# An antibody Fv against a HEPN domain protein, step by step

The starting design was an antibody Fv resting on a mostly helical face of a HEPN domain-containing protein from Eubacteriales. All structures and outcomes here came from computation, not experiment. Numbering is sequential along each chain.

Target: MIKNNYLDIAKNDLAYLESVLASGNTFYNQLAVQCQQVAEKYLKGYLEACFLDEDVSDLLRKHNMKKIASRMNSWKPELSLDTVGLAYLTDFYYDARYPGDDFYTVTKEDFEKCQSIMYDTISKLNELPIN

Starting design: VH: QITLKESGPTLVKPTQTLTLTCTVSGFSLTDFNINWIRQPPGKALEWLGVISHKDAIGYNAAFMSRLTITKDNSKNQVVLTMNNMDPVDTATYYCARPLEANDTDAFAYWGQGTLVTVSS VL: DIQMTQSPSSLSASVGDRVTITCKASQDIDDELAWYQQKPGKAPKLLIYDASTRATGVPDRFSGSGYGTDFTFTISSLQPEDIATYFCQQDESYPFTFGQGTKLEIK

Predicted starting complex, target first:
Amino acid sequence: MIKNNYLDIAKNDLAYLESVLASGNTFYNQLAVQCQQVAEKYLKGYLEACFLDEDVSDLLRKHNMKKIASRMNSWKPELSLDTVGLAYLTDFYYDARYPGDDFYTVTKEDFEKCQSIMYDTISKLNELPIN
Amino acid sequence: QITLKESGPTLVKPTQTLTLTCTVSGFSLTDFNINWIRQPPGKALEWLGVISHKDAIGYNAAFMSRLTITKDNSKNQVVLTMNNMDPVDTATYYCARPLEANDTDAFAYWGQGTLVTVSS
Amino acid sequence: DIQMTQSPSSLSASVGDRVTITCKASQDIDDELAWYQQKPGKAPKLLIYDASTRATGVPDRFSGSGYGTDFTFTISSLQPEDIATYFCQQDESYPFTFGQGTKLEIK
């Protein structure tokens, strides 16, 4: 049962993504968007759970993961979140989903970068204590 | 003491490849992002790209087709390679570091810059 | 790309004057704005980051304000050593972009 918080939703989205990949799915635009969504929800999940002494309300409303990660790094430098990688991943929220001048057809190589950034982010966040 | 220093050729012919090296001291490339910025004479600064402490790379789309950024953490070096140089690429080239590790992109530390002239 | 438009492009002021330079972003950048001073032949020097925070060692006469799209940089009492070009930079999103600069002269 998925609880109504970012971290539980993020874990469910990751499980879905991993199931889809295990079946050999190659719809890279959709897969890249899933990587973006998982990473954003993981960041916000840890903001809710581990940054209790900070006012995080503005960050919870953002989609710019570079900004979210930069603020988290300033509060907990040991996280060392990759703001450059997360900036790259942020663009897929719009650029892989909607027609327009910025629309982008995601290659396998692009997806593999998205996936690597997502897992690196999760690995770093998982080092934070949760009660 | 934190320092960055750009080195490489100061004169390049059109169509040639430029290679610049940023040598850093006083901090680890495993902790800080390094940016490349250029300034054409009398014009605004142009951000070229960044390599992160985790080797993620961001390029300015205007230069992406001919730009490569790499680094060697053990040598404290970040390398900019720009192919197919043109006279409009004449500029002072800087490497720069953010104020804080893994956080802000305001550039507190700059190299002295190196003027690269592209002419026949 | 986010366009940064500075005003004015040049200005002349007397020692002791209050100087104001503005920077406008083509889209919302929250407080992700820096101000730099650049003297001829030198690398830029960071003065202000996050729109209003002075960098270490920067004199109190330098200040910044703004949020969203409209930003202001102020020198409260101009000194002779403040002759330089001043420019803004957004660091909200890649590519990072810079204002064209404001050349400040003493006269």

In CDR-H2, heavy-chain V50, S52 and A56 gathered around target V84. Heavy-chain S52 hydrogen-bonded to target D82 and heavy-chain H53 to target S80, while heavy-chain K54 formed a salt bridge with target D120. CDR-H3 lay along target S70, N73 and S74. Heavy-chain D105 and light-chain D30 and E32 paired with target K66, K62 and K67, respectively.

## The lysine patch and the surface around target V84

With heavy-chain H53L and light-chain E32W, predicted binding weakened relative to the start. The histidine had hydrogen-bonded to target S80, and the glutamate had balanced target K67. The variant could not be placed reliably, but neither new side chain can supply the same interaction, so either mutation might have been responsible.

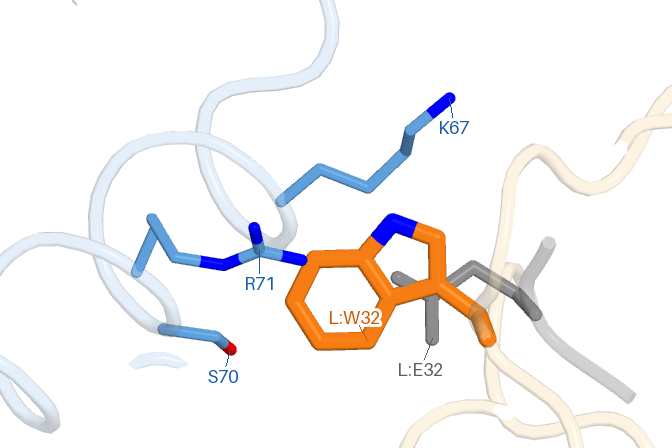
Light-chain E32W is shown with the old side chain in gray, the new one in orange, and target K67, S70 and R71 in blue. These views use one predicted model apiece and draw its polar contacts as dashes; some don't hold up in repeat predictions, and the text doesn't count them.

The binder bearing heavy-chain N33E and light-chain F96N was predicted to engage the target far more tightly than the start, and became the running best. Heavy-chain position 33 only grazed target V84 before and after, and light-chain position 96 went from brushing target K66 to having no stable contact. Elsewhere, heavy-chain K54 no longer sat near the like-charged target K124, and heavy-chain D103 bonded to target S70 through its side chain instead of its backbone. These small shifts hardly explain so large a gain, and neither mutation can be credited alone.

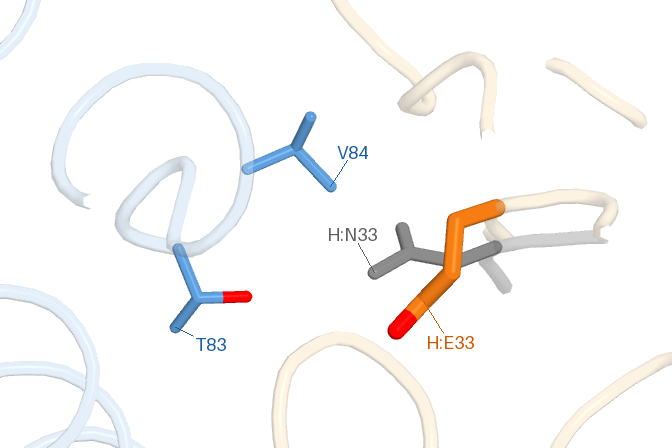
Heavy-chain N33E is shown with target T83 and V84.

As far as predicted binding went, heavy-chain S52Y with A56R was strongly detrimental. Both original residues had nestled against target V84, with the serine also bonding to target D82. No dependable binding mode emerged, perhaps because the larger side chains did not fit there.

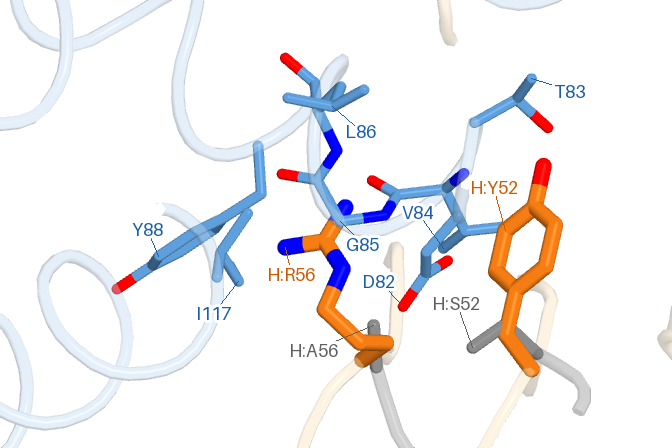
Heavy-chain S52Y and A56R are overlaid on the earlier pose, with target D82, V84 and Y88.

The heavy-chain K54N variant was expected to bind much less strongly than the running best. The lysine had leaned on target D82 and formed a salt bridge with target D120, whereas the asparagine only hydrogen-bonded to D120. The bond from heavy-chain D103 to target S70 also vanished, leaving it unclear which loss mattered.

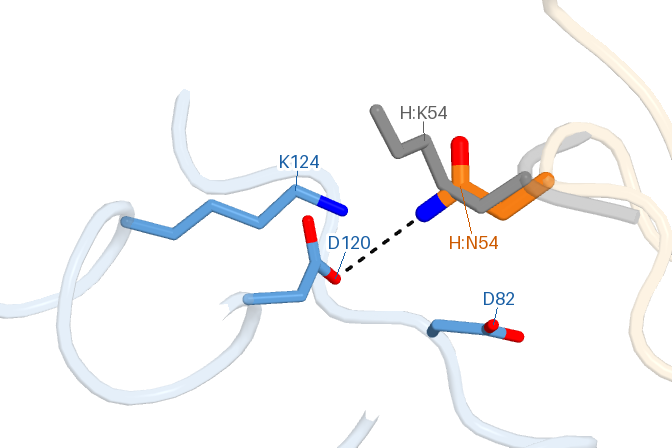
Heavy-chain K54N is shown with target D82, D120 and K124.

## The CDR-H3 helix contact and the surrounding polar rim

The next step introduced heavy-chain H53Y and N102S, and what followed was a severe impairment of predicted binding. The histidine had bonded to target S80 and the asparagine's backbone to target N73. Serine can in principle keep a backbone bond, but without a trustworthy structure the cause remained open.

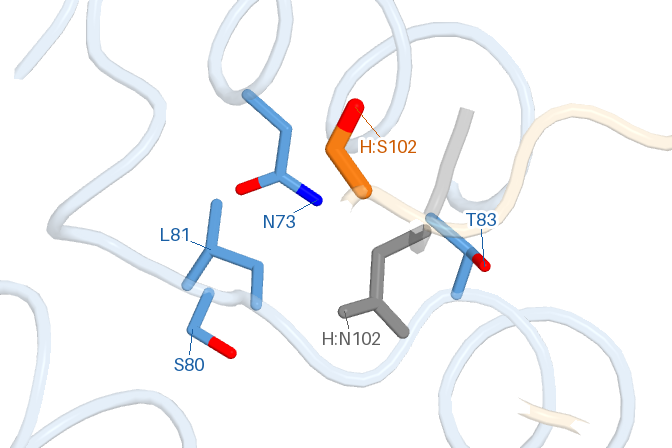
Heavy-chain N102S is overlaid on the earlier pose, with target N73, S80, L81 and T83.

The takeaway for heavy-chain T104I was that computed binding deteriorated sharply. The threonine had only skimmed target S70, and the variant's placement was uncertain, so the contacts offer no explanation.

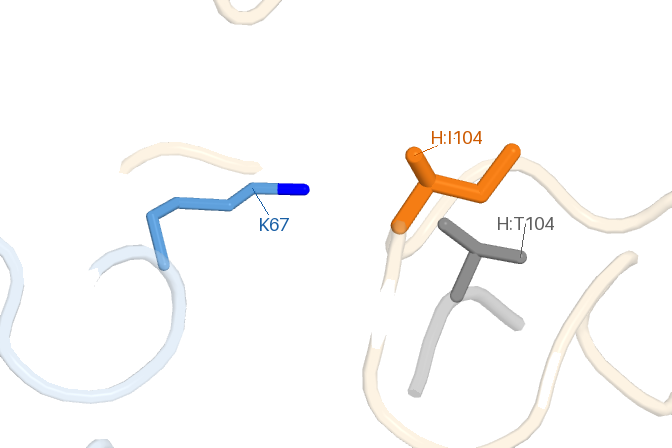
Heavy-chain T104I is shown with target K67.

With heavy-chain E33R and light-chain D91E, modelled binding weakened greatly. The former position had lain at the edge of target V84, and the latter had bonded to target K66 through its backbone. The variant gave no reliable complex. Reversing a charge on a binder facing several lysines may have hurt, but this step did not isolate that effect.

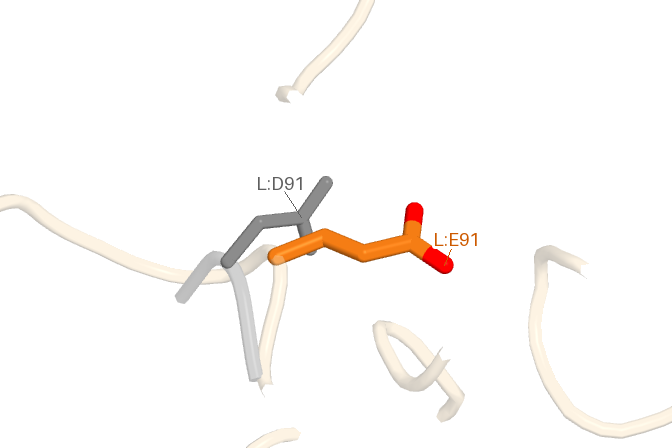
Light-chain D91E is overlaid on the earlier pose, with no target residue close enough to draw.

The binder bearing heavy-chain K54T was predicted to engage the target far less tightly than the running best. The lysine had reached target D82 and D120, but the threonine variant could not be positioned with confidence. Its short, branched side chain may have suited this spot poorly.

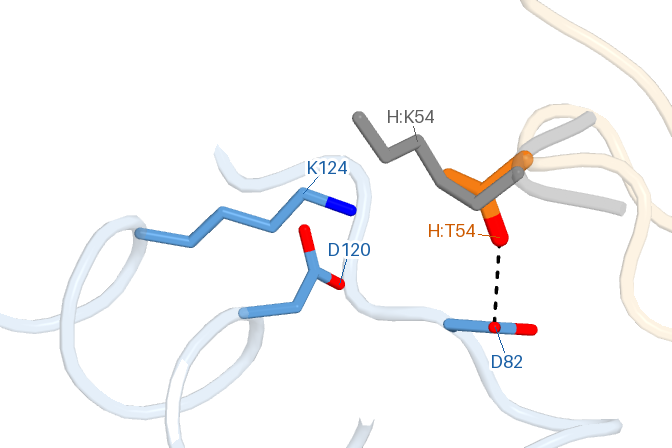
Heavy-chain K54T is shown with target D82, D120 and K124.

For predicted binding, light-chain D30N was highly detrimental. The aspartate had formed a salt bridge with target K62. Asparagine has nearly the same shape but is neutral, which suggests that the charge mattered, although the variant's own contacts could not be established.

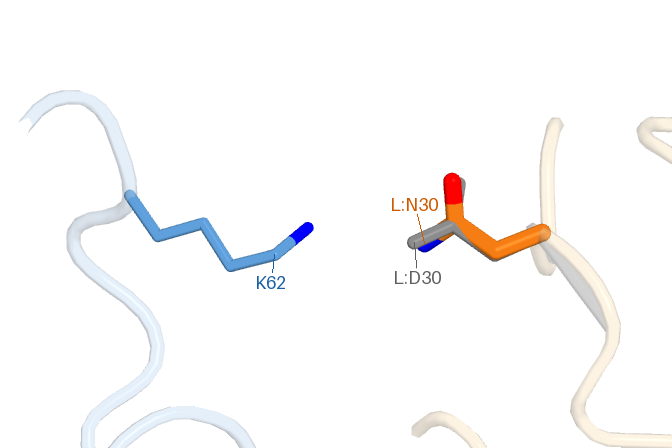
Light-chain D30N is overlaid on the earlier pose, with target K62.

The variant with heavy-chain H53N and I57S was expected to bind much less strongly. The histidine had engaged target S80 and D82, while the isoleucine had scarcely reached target V84. No convincing arrangement was found, and the two mutations' effects could not be separated.

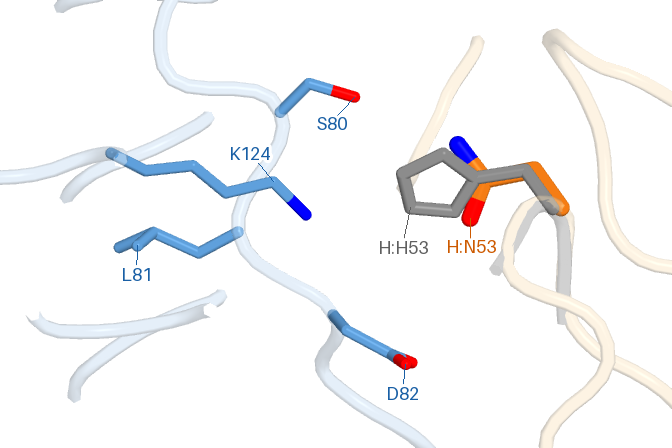
Heavy-chain H53N is overlaid on the earlier pose, with target S80, L81, D82 and K124.

## The helical faces at target Y88 and S74

The binder was next changed by heavy-chain G58L, and what followed was an enhancement of predicted binding, making this the running best. Glycine had hardly touched target V84, whereas leucine settled against both V84 and Y88, plausibly burying more of that hydrophobic surface. Target K67 also exchanged its salt bridge with light-chain E32 for bridges with light-chain D30 and E92, and light-chain Y94 lost contact with target V84.

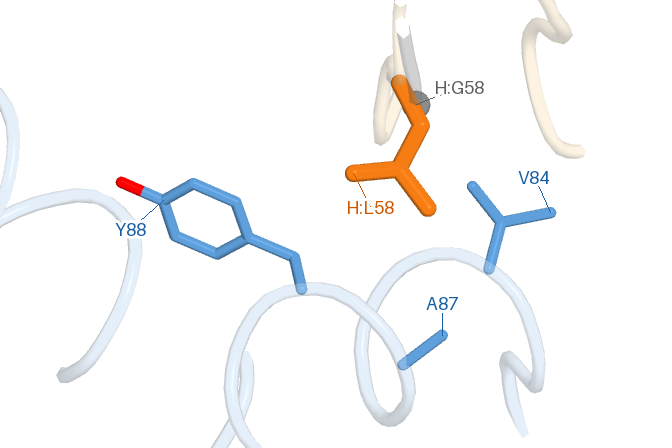
Heavy-chain G58L is shown with target V84, A87 and Y88.

The takeaway for heavy-chain D103V was that computed binding improved, and the mutation was carried forward. The aspartate's hydrogen bond to target S70 gave way to valine packing against target N73 and S74. Neighbouring heavy-chain N102 gained packing and hydrogen bonds with target T83. A compact nonpolar residue may have let the loop sit more snugly, even on a polar surface.

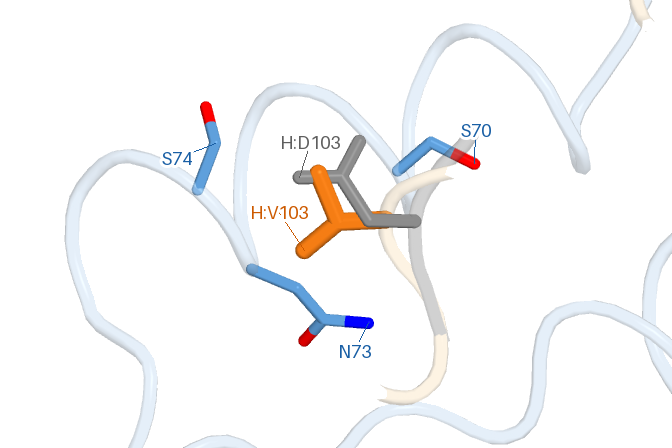
Heavy-chain D103V is shown with target S70, N73 and S74.

With heavy-chain A56V, predicted binding held steady, and the running best kept its alanine. Valine preserved the contact with target V84 and added target G85 and I117. The heavy-chain I57 backbone bonded to target K113, and light-chain Y94 regained target V84. More contacts thus did not guarantee a better prediction.

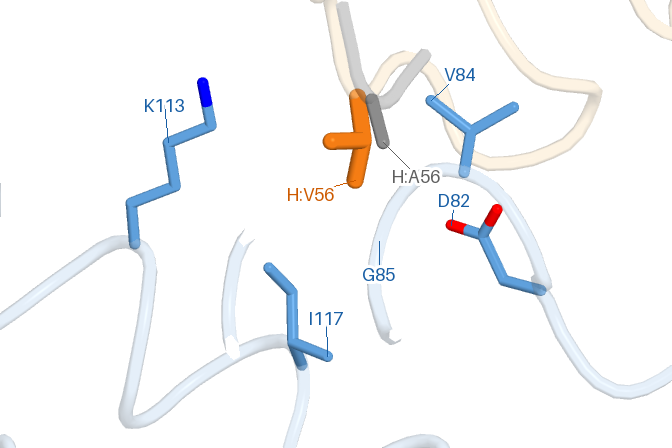
Heavy-chain A56V is shown with target V84, G85, K113 and I117.

The light-chain Y94F variant was expected to bind about as strongly as the running best and was not kept. Both rings lay against target K66 and A87. Phenylalanine also met target V84, and the light-chain E92 backbone gained a bond to target K66. The hydroxyl therefore seemed dispensable.

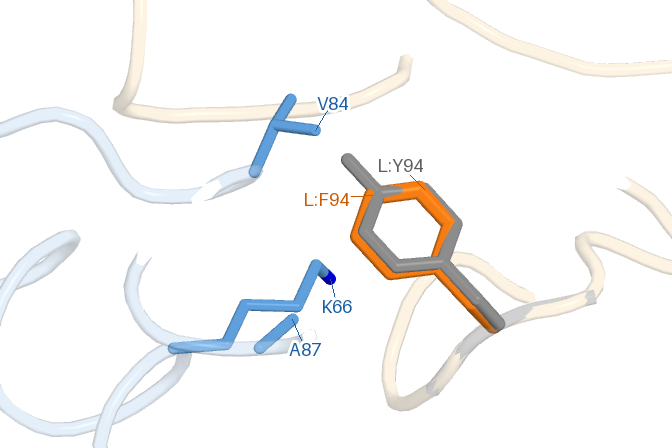
Light-chain Y94F is shown with target K66, V84 and A87.

## Around target D82 and K66

The next step introduced heavy-chain H53W and N102D, and a large impairment of modelled binding followed. Tryptophan still touched target S80 and D82 but lacked the histidine's hydrogen bonds. Aspartate kept the asparagine's bonds to target N73 and T83 but brought negative charge near target D82. Heavy-chain K54 also approached target K124 again. Lost hydrogen bonds and repulsion plausibly outweighed a regained bond between the light-chain E92 backbone and target N64.

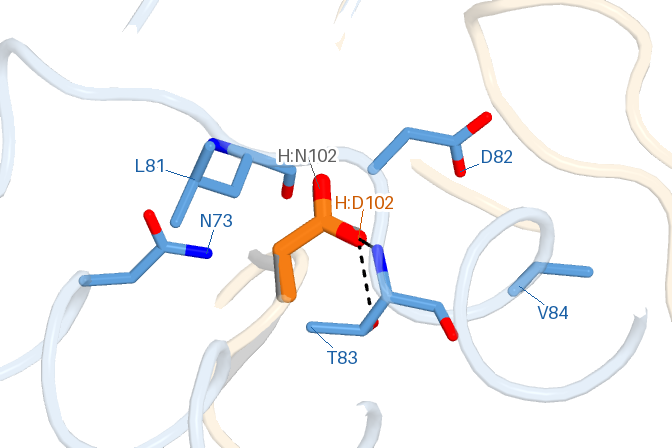
Heavy-chain N102D is shown with target N73, D82 and T83.

As far as predicted binding went, light-chain D91Y was neutral, and the aspartate stayed. Both residues bonded to target K66 through the backbone, which may explain why such different side chains were tolerated.

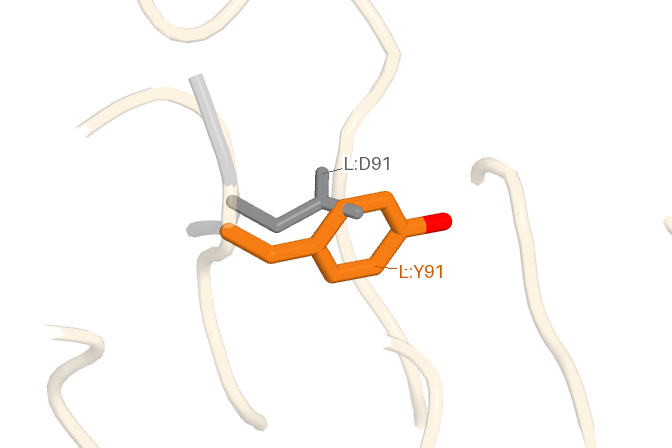
Light-chain D91Y is shown with no target residue close enough to draw.

The takeaway for heavy-chain K54S was that computed binding held steady, leaving the running best unchanged. Serine kept the contact with target D82 and replaced the salt bridge to target D120 with a hydrogen bond to target K124. That bridge was apparently not essential here, though asparagine and threonine had been tested in an earlier design.

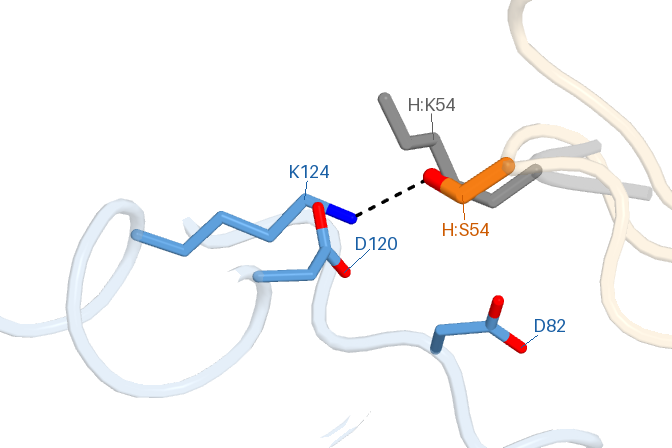
Heavy-chain K54S is shown with target D82, D120 and K124.

## The whole interface

The overall best design carried heavy-chain N33E, G58L and D103V with light-chain F96N. Its interface was modelled with confidence, and its predicted binding was far better than that of the start.

Final design: VH: QITLKESGPTLVKPTQTLTLTCTVSGFSLTDFEINWIRQPPGKALEWLGVISHKDAILYNAAFMSRLTITKDNSKNQVVLTMNNMDPVDTATYYCARPLEANVTDAFAYWGQGTLVTVSS VL: DIQMTQSPSSLSASVGDRVTITCKASQDIDDELAWYQQKPGKAPKLLIYDASTRATGVPDRFSGSGYGTDFTFTISSLQPEDIATYFCQQDESYPNTFGQGTKLEIK

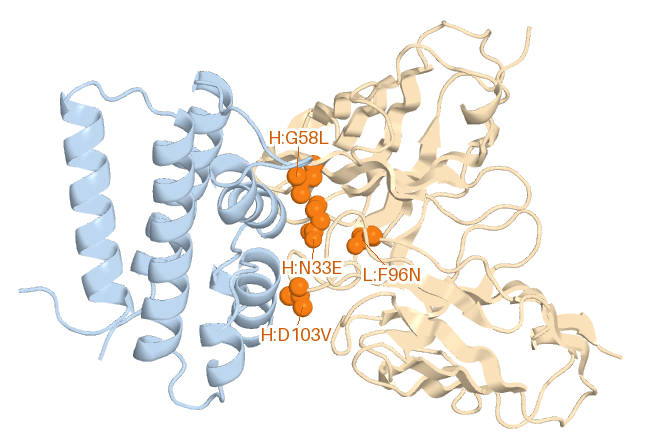
The final complex is shown with the target in pale blue, the binder in pale orange and the side chains that differ from the start as orange spheres.

The predictions favored nonpolar packing within a polar rim: leucine at heavy-chain 58 against target V84 and Y88, and valine at heavy-chain 103 against target N73 and S74. They also favored acidic partners for target K62, K66 and K67, with the clearest evidence at light-chain D30. Heavy-chain E33 and light-chain N96 were supported only as a pair. The hydrogen-bonding heavy-chain S52, H53 and N102 seemed worth keeping, although none was mutated alone.

There was latitude for valine at heavy-chain 56, serine at heavy-chain 54, tyrosine at light-chain 91 and phenylalanine at light-chain 94. The predictions argued against neutralizing light-chain D30 and against heavy-chain T104I, K54N and K54T. More tentatively, they disfavored bulky residues at heavy-chain 52 and 56 and negative charge beside target D82.